The target was a winged helix-turn-helix transcriptional regulator from the Terrabacteria group, with the sequence: MDPDRASDGWSVLADATRRAIVARLAEGPQAVGQLAAELPVSRSAVSQHLKILKDAGLVSEHAVGTRRIYRLNPTAVAALRDQLDTFWQRAMALYAS

The starting design was an 84-residue minibinder, with the sequence: MEEELRRLERMKEEAKRAKGKEAFRLARKAFKYGTDLLYKMIEERESNPGYDESDKEIFIRIIEQVLEVLVQVKELGEKLAKEQ

The two are predicted to dock like this:
Amino acid sequence: MDPDRASDGWSVLADATRRAIVARLAEGPQAVGQLAAELPVSRSAVSQHLKILKDAGLVSEHAVGTRRIYRLNPTAVAALRDQLDTFWQRAMALYAS
Amino acid sequence: MEEELRRLERMKEEAKRAKGKEAFRLARKAFKYGTDLLYKMIEERESNPGYDESDKEIFIRIIEQVLEVLVQVKELGEKLAKEQ
Repeated sequence: MDPDRASDGWSVLADATRRAIVARLAEGPQAVGQLAAELPVSRSAVSQHLKILKDAGLVSEHAVGTRRIYRLNPTAVAALRDQLDTFWQRAMALYAS
Repeated sequence: MEEELRRLERMKEEAKRAKGKEAFRLARKAFKYGTDLLYKMIEERESNPGYDESDKEIFIRIIEQVLEVLVQVKELGEKLAKEQ
């Protein structure tokens, strides 16, 4: 993931609905209809959030018949984890008193 | 599990109300509590073939809270770095 690219994955996760989507995708791949049935937003809103997550590299889509299935992108998740570890070590140095 | 979720939510809200280094310290504690809880639940799910769907929703909610705290920790850290 490129930090300059989408205000990075951290910026897109500032939105509560996108966090809810990511949390549900952590349980496994899901279609838009499945996510919309479980969230207090419209199917259209879910699709818009998924496009933002996809453009940021956090999710990928795969067509299965007429359905689009979304899943977390393992490479992007690993990149976020690495950025967090680096950030955490810097933050700990600031507050290591 | 609902008690643990409520505790995590309280820790998160406490961090939001605090300022400066204290907000960062509290957010860090909430993050550690949440991730420790997630690891424990993952172990329980892997060792329990009768995984309950109702526990799935609580697990998802805990993930949501951990993600929110993670973003909060990053934003607080960046704010404090700018003040240096």

The site lay on the target's helices and met the second and third helices of the binder. At one end, binder Phe24, Arg28 and Phe31 rested on a hydrophobic surface that included target Leu84, Trp88, Ala91 and Met92. In the middle, binder Leu70 and Lys74 met target Trp10. At the other end, binder Ile60 and Ile63 covered target Ala23, while target Arg19, Arg24 and Glu27 formed salt bridges with the binder. All structures and binding effects described here, however plausible, were computed rather than measured.

The first trial made the replacement G77M in the third helix, and against the starting design it ranked far higher for predicted binding. Binder Gly77 had only grazed target Phe87, whereas methionine lay against target Trp88. Binder Phe31, Leu38 and Ile42 also gained contacts, although Leu70 and Val73 lost some. The flexible, nonpolar side chain probably filled a gap beside the aromatic rings, and may also have steadied the helix. This variant became the running best.

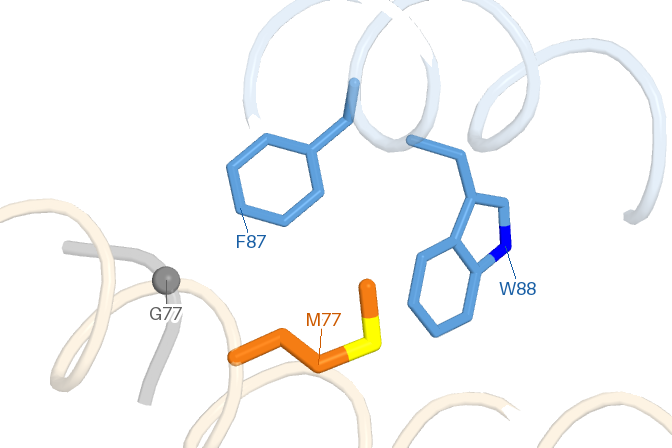
G77M beside target Phe87 and Trp88, with the old binder laid onto the new pose, the old side chain gray, the new one orange and target residues blue. The close-ups each come from a single predicted structure, whose polar contacts are dashed; only those that persist from model to model count as bonds in the text.

With F24M in the second helix and I63F in the third, predicted binding went up. Binder Met24 kept the phenylalanine's contacts with target Trp88 and Met92, though not with Tyr95. Binder Phe63 spanned target Ala23 and Ala26, where isoleucine had reached only Ala23. Alanines leave a shallow surface that a flat ring can cover, but neither replacement was tested alone. Both were carried forward.

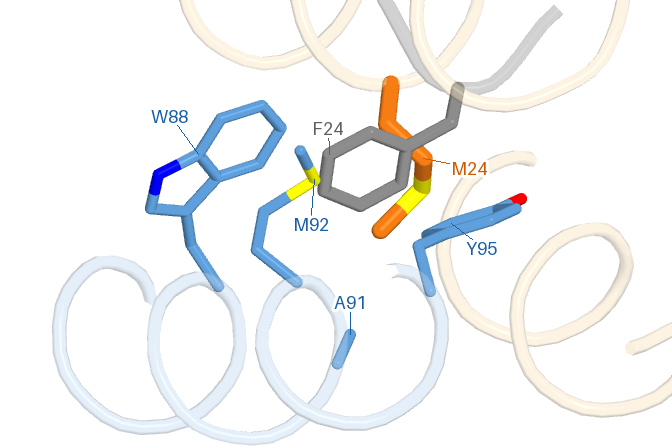
F24M with target Trp88, Ala91, Met92 and Tyr95.

The next trial assessed T35L and Y39D in the second helix; the variant was predicted to fall far short of the running best. Binder Thr35 had hydrogen-bonded to target Arg81, which leucine scarcely reached. Binder Tyr39 had covered target Val77, Ala78 and Arg81 and bonded to the Ala78 backbone, whereas aspartate found no lasting partner. The salt bridge from binder Asp36 to target Arg81 also disappeared, so the cost could not be traced to one change.

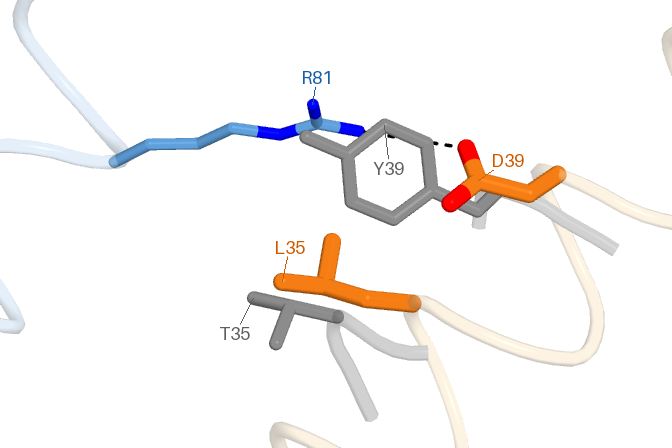
Y39D and T35L near target Arg81, with the old binder laid onto the new pose.

With M24Q, L70F and L80N, the modelled complex seemed far more loosely bound. In the running best, binder Met24 touched target Trp88 and Met92, binder Leu70 touched target Trp10, and binder Leu80 made a backbone hydrogen bond to target Tyr95. The variant could not be placed reliably, so its contacts were unknown. Added polarity beside a hydrophobic surface and crowding at Trp10 were both possible causes.

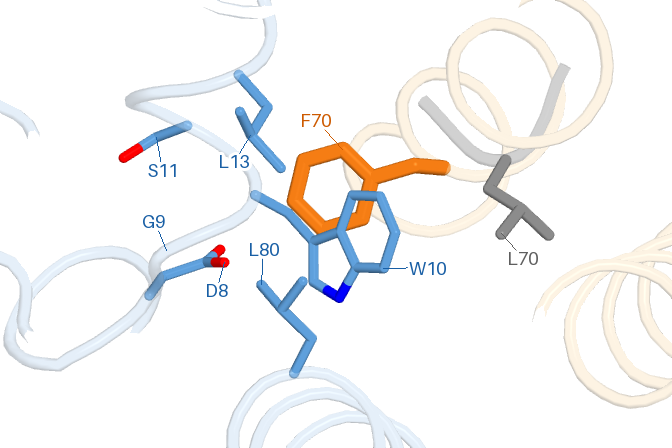
L70F near target Trp10, Leu13 and Leu80, with the variant laid onto the earlier design's pose.

Compared with the running best, the variant carrying M24W, K56P and K74E ranked lower for predicted binding. Binder Trp24 retained target Trp88 but lost Met92. Binder Glu74 still lay against target Trp10 and Leu84, but gave up the lysine's salt bridge to target Asp8, which it might instead repel. Binder Pro56 touched target Glu27 as lysine had, though proline can disturb a helix. Any of the three could have contributed.

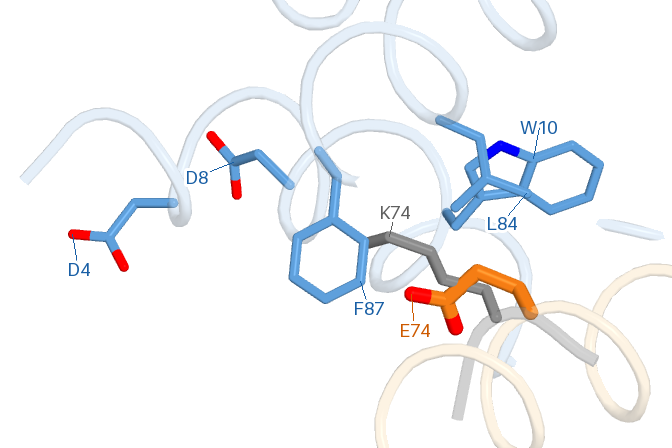
K74E with target Asp4, Asp8, Trp10, Leu84 and Phe87.

After R28K alone, predicted binding stayed about where it was. Like arginine, lysine at this second-helix position formed a salt bridge with target Asp85 and leaned on target Trp88. Either long, positive side chain apparently served, and the running best kept its arginine.

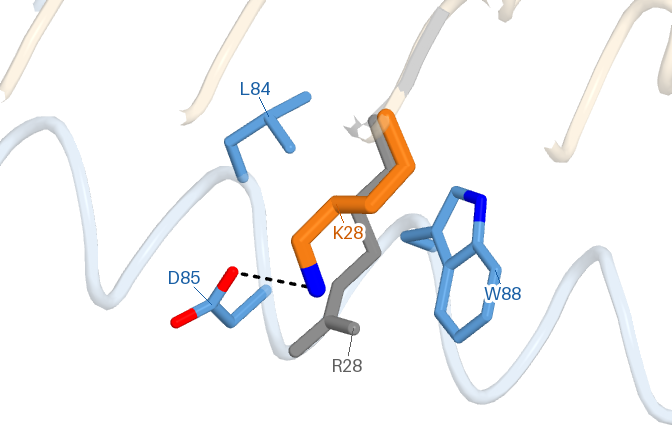
R28K with target Leu84, Asp85 and Trp88.

L67M, K74L and E78I were assessed together in the third helix, and the binder was predicted to underperform the running best by a wide margin. Binder Leu67 had rested on target Arg19 and Val22, and binder Glu78 on target Phe87. Binder Lys74 had paired with target Asp8 while lying across Trp10 and Leu84. No dependable model of the new complex emerged, so contacts could not explain the result.

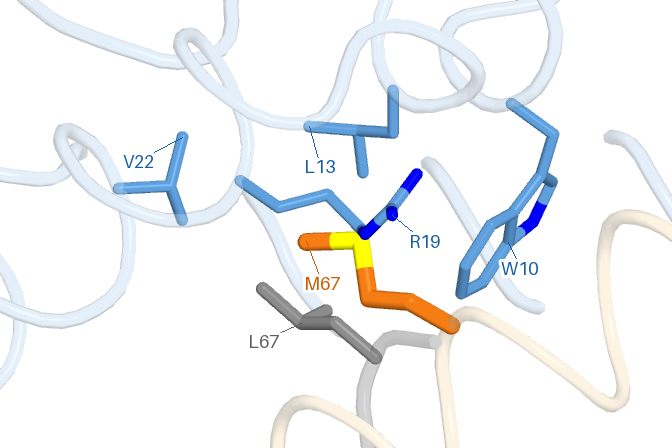
L67M near target Trp10, Leu13, Arg19 and Val22, with the variant laid onto the earlier design's pose.

With D36T, V71L and E78K, the computed complex appeared more loosely bound. Binder Thr36 lost the aspartate's salt bridge to target Arg81. Binder Val71 had fitted against target Trp10, Leu13 and Ala14, but the larger leucine touched only Trp10, suggesting a poorer match of shape. Binder Lys78 still met target Phe87 despite the charge reversal, which made the first two replacements the likelier causes.

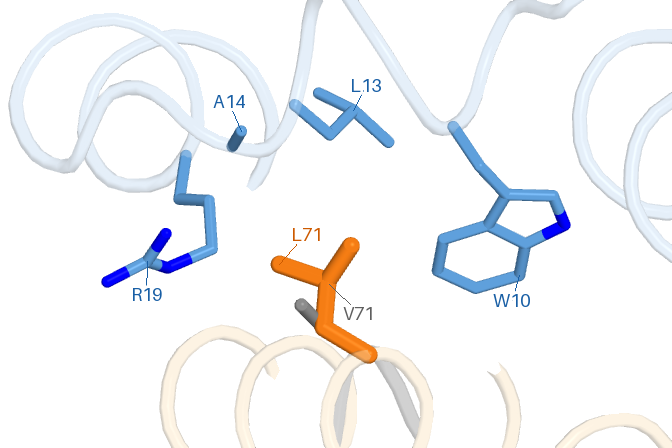
V71L with target Trp10, Leu13, Ala14 and Arg19.

Set against the running best, the variant with T35L and L70G ranked lower for predicted binding. Binder Leu35 lay against target Arg81 without the threonine's hydrogen bond, and binder Gly70 only skimmed target Trp10, where leucine had made firm contact. The salt bridges from binder Arg28 and Asp36 were also lost. Uncovering the tryptophan and placing a flexible glycine in the third helix may both have mattered.

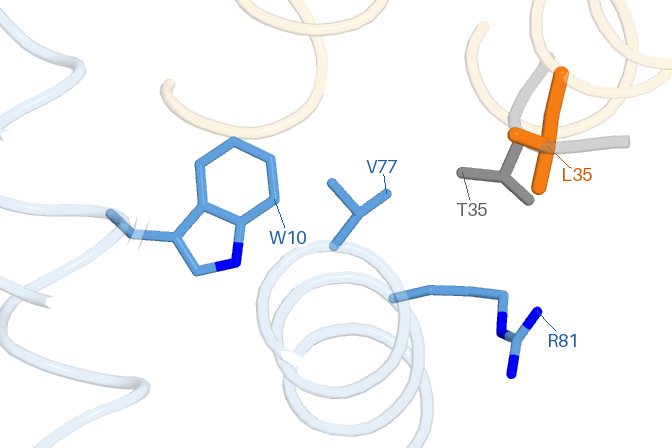
T35L with target Trp10, Val77 and Arg81.

When F31G, T35L and F59Y were combined, predicted binding rose. Binder Gly31 gave up the ring's contact with target Trp10 and hardly reached Leu84. Binder Leu35, in place of a threonine bonded to target Arg81, now nestled among target Trp10, Val77, Leu80 and Arg81. Binder Tyr59 met target Ala26 and Glu27 as phenylalanine had. Elsewhere, binder Lys32 paired with target Asp85 and binder Ile42 reached target Leu72, while binder Leu38 and Tyr39 withdrew from target Val77.

T35L had appeared twice in poorer variants, both retaining binder Phe31. Removing that ring, one helical turn away, may have let the leucine settle in, although the trial did not isolate this effect. All three replacements entered the running best.

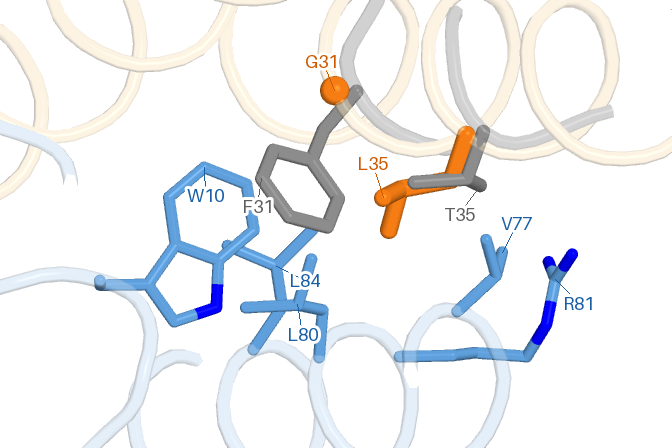
T35L and F31G with target Trp10, Val77, Leu80, Arg81 and Leu84.

G20K, K21R and M24I were assessed around the start of the second helix; the variant was predicted to perform far below the running best. Binder Lys20 leaned on target Tyr95, which glycine had only grazed, but binder Arg21 lost the lysine's hold on target Met92 and Tyr95. Binder Ile24 kept those two partners while losing target Trp88 and Ala91, perhaps because a branched side chain lacks methionine's reach.

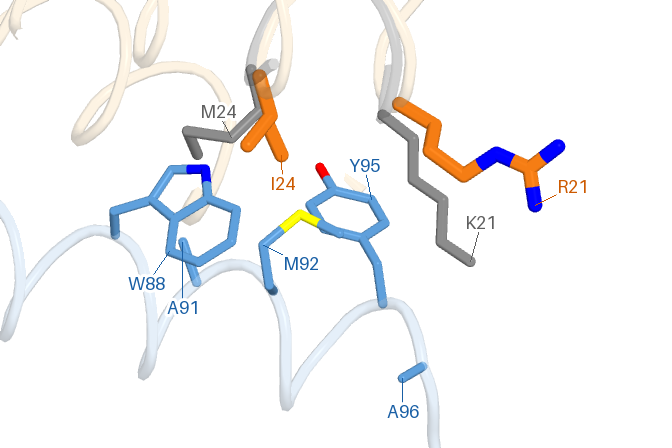
M24I and K21R with target Trp88, Ala91, Met92, Tyr95 and Ala96.

With G20A alone, the modelled complex seemed less tightly bound. Both residues made only glancing contact with target Tyr95, so the interface offered no explanation. This binder position lay in a loop, where glycine may have allowed a backbone shape unfavorable to other residues. That would also fit the earlier result with G20K.

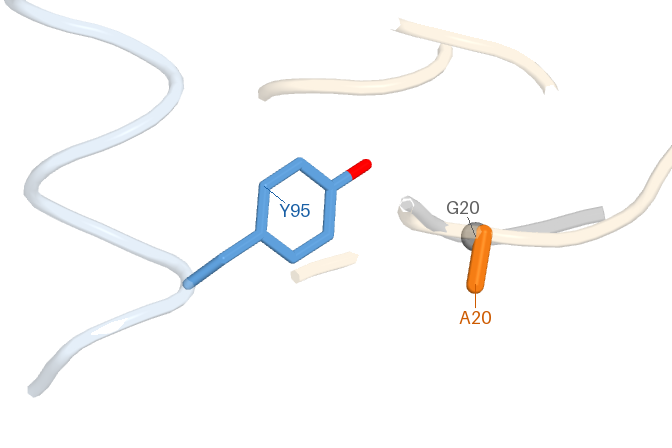
G20A beside target Tyr95.

The variant with K21E and E78K ranked about level with the running best for predicted binding. Binder Glu21 still touched target Met92 and Tyr95, and binder Lys78 still touched target Phe87. Salt bridges from binder Glu78 to target Arg5 and from binder Lys32 to target Asp85 were lost, suggesting that neither was essential. The replacements were not retained.

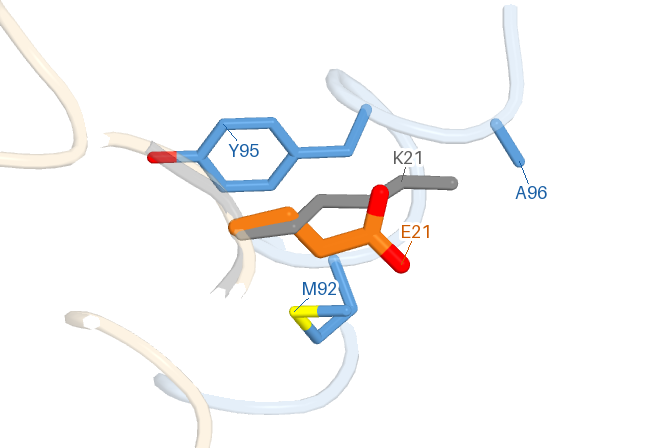
K21E with target Met92, Tyr95 and Ala96.

After E57P and F63Y in the third helix, predicted binding was essentially unchanged. Binder Pro57 lost the glutamate's salt bridge to target Arg24. Binder Tyr63 still covered target Ala23 and Ala26 and added a hydrogen bond to target Glu27. The gain and loss may have cancelled, or both may have been small, and the running best stood.

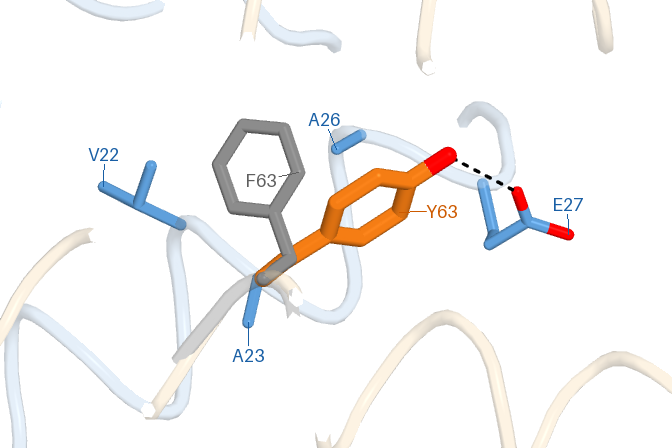
F63Y with target Val22, Ala23, Ala26 and Glu27.

L67I was assessed alone, and the binder was predicted to perform much like the running best. Isoleucine preserved the leucine's contacts with target Arg19 and Val22 and also reached target Leu13. The position seemed to accept either aliphatic shape, and leucine was kept.

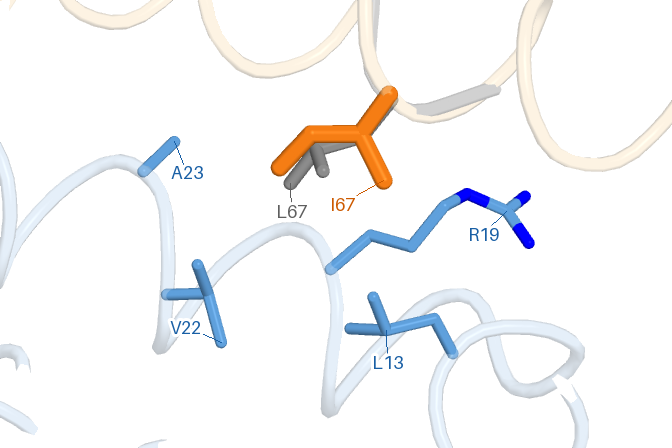
L67I with target Leu13, Arg19, Val22 and Ala23.

With D36W, F63W and K74L, the computed complex looked more loosely bound. Binder Trp36 found no stable partner to replace the salt bridge with target Arg81. Binder Trp63 extended from target Ala23 and Ala26 to Val77, while binder Leu35, Ile42 and Tyr59 lost nearby contacts, possibly through crowding. Binder Leu74 retained target Trp10 and Phe87 but lost Leu84. The individual costs could not be separated.

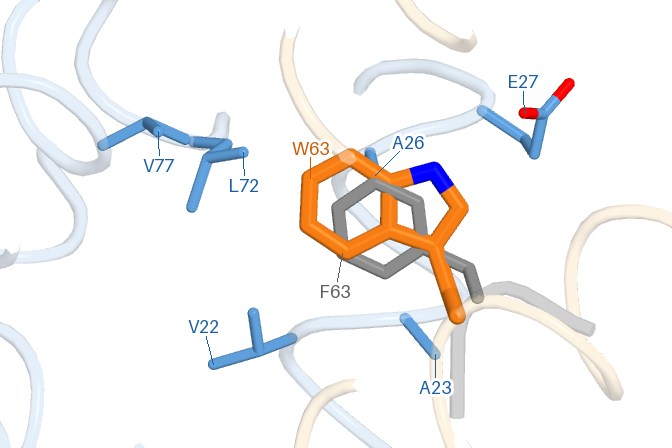
F63W with target Val22, Ala23, Ala26, Glu27, Leu72 and Val77.

Compared with the running best, the variant with K32R and E78N ranked about equally for predicted binding. Binder Arg32, like lysine, paired with target Asp85 while sitting near the like charge of target Arg81. Binder Asn78 lost the salt bridge to target Arg5 and most of its contact with target Phe87, which binder Ala81 now touched. That bridge again seemed dispensable, and neither replacement was kept.

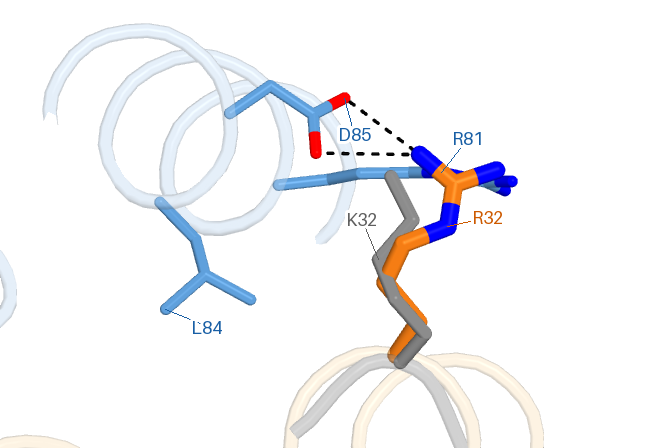
K32R with target Arg81, Leu84 and Asp85.

The best design overall carried F24M, F31G, T35L, F59Y, I63F and G77M. It ranked far above the start for predicted binding, and its interface was modelled with confidence. Its sequence was: MEEELRRLERMKEEAKRAKGKEAMRLARKAGKYGLDLLYKMIEERESNPGYDESDKEIYIRIFEQVLEVLVQVKELMEKLAKEQ

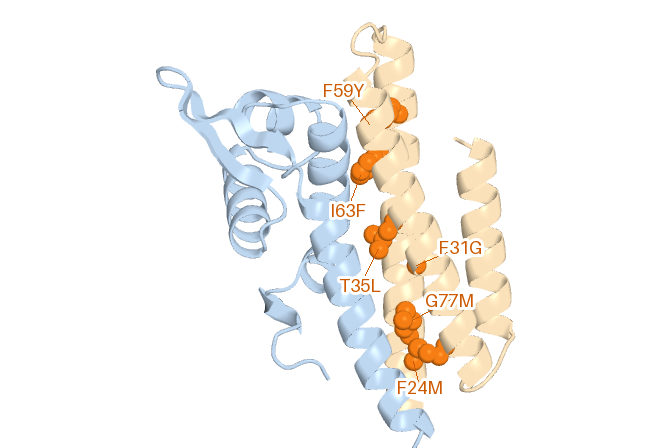
The final complex, with the target pale blue, the binder pale orange and the side chains that differ from the start as orange spheres.

The predictions favored a binder that covered the target's aromatic surface with long, adaptable, nonpolar side chains. The clearest case was binder Met77, against target Leu84, Phe87 and Trp88, the only gain traced to a single replacement. Combined replacements supported methionine at binder position 24, beside target Trp88 and Met92, and phenylalanine at 63, over target Ala23 and Ala26. Binder Leu35 was favored only alongside Gly31 and Tyr59. Aliphatic residues at binder positions 67, 70 and 71 held the middle of the interface. Around them, the favored designs kept binder Asp36 opposite target Arg81, a positive residue at binder position 28 opposite target Asp85, and binder Lys74 across target Trp10. Charge seemed to matter less at binder positions 21 and 78.

The predictions argued against replacing the binder's loop residue Gly20. With less certainty, because these changes came in groups, they also disfavored glutamine, tryptophan or isoleucine at binder position 24, aspartate at 39, tryptophan at 63, glycine or phenylalanine at 70, leucine at 71, and the loss of binder Asp36 or Lys74.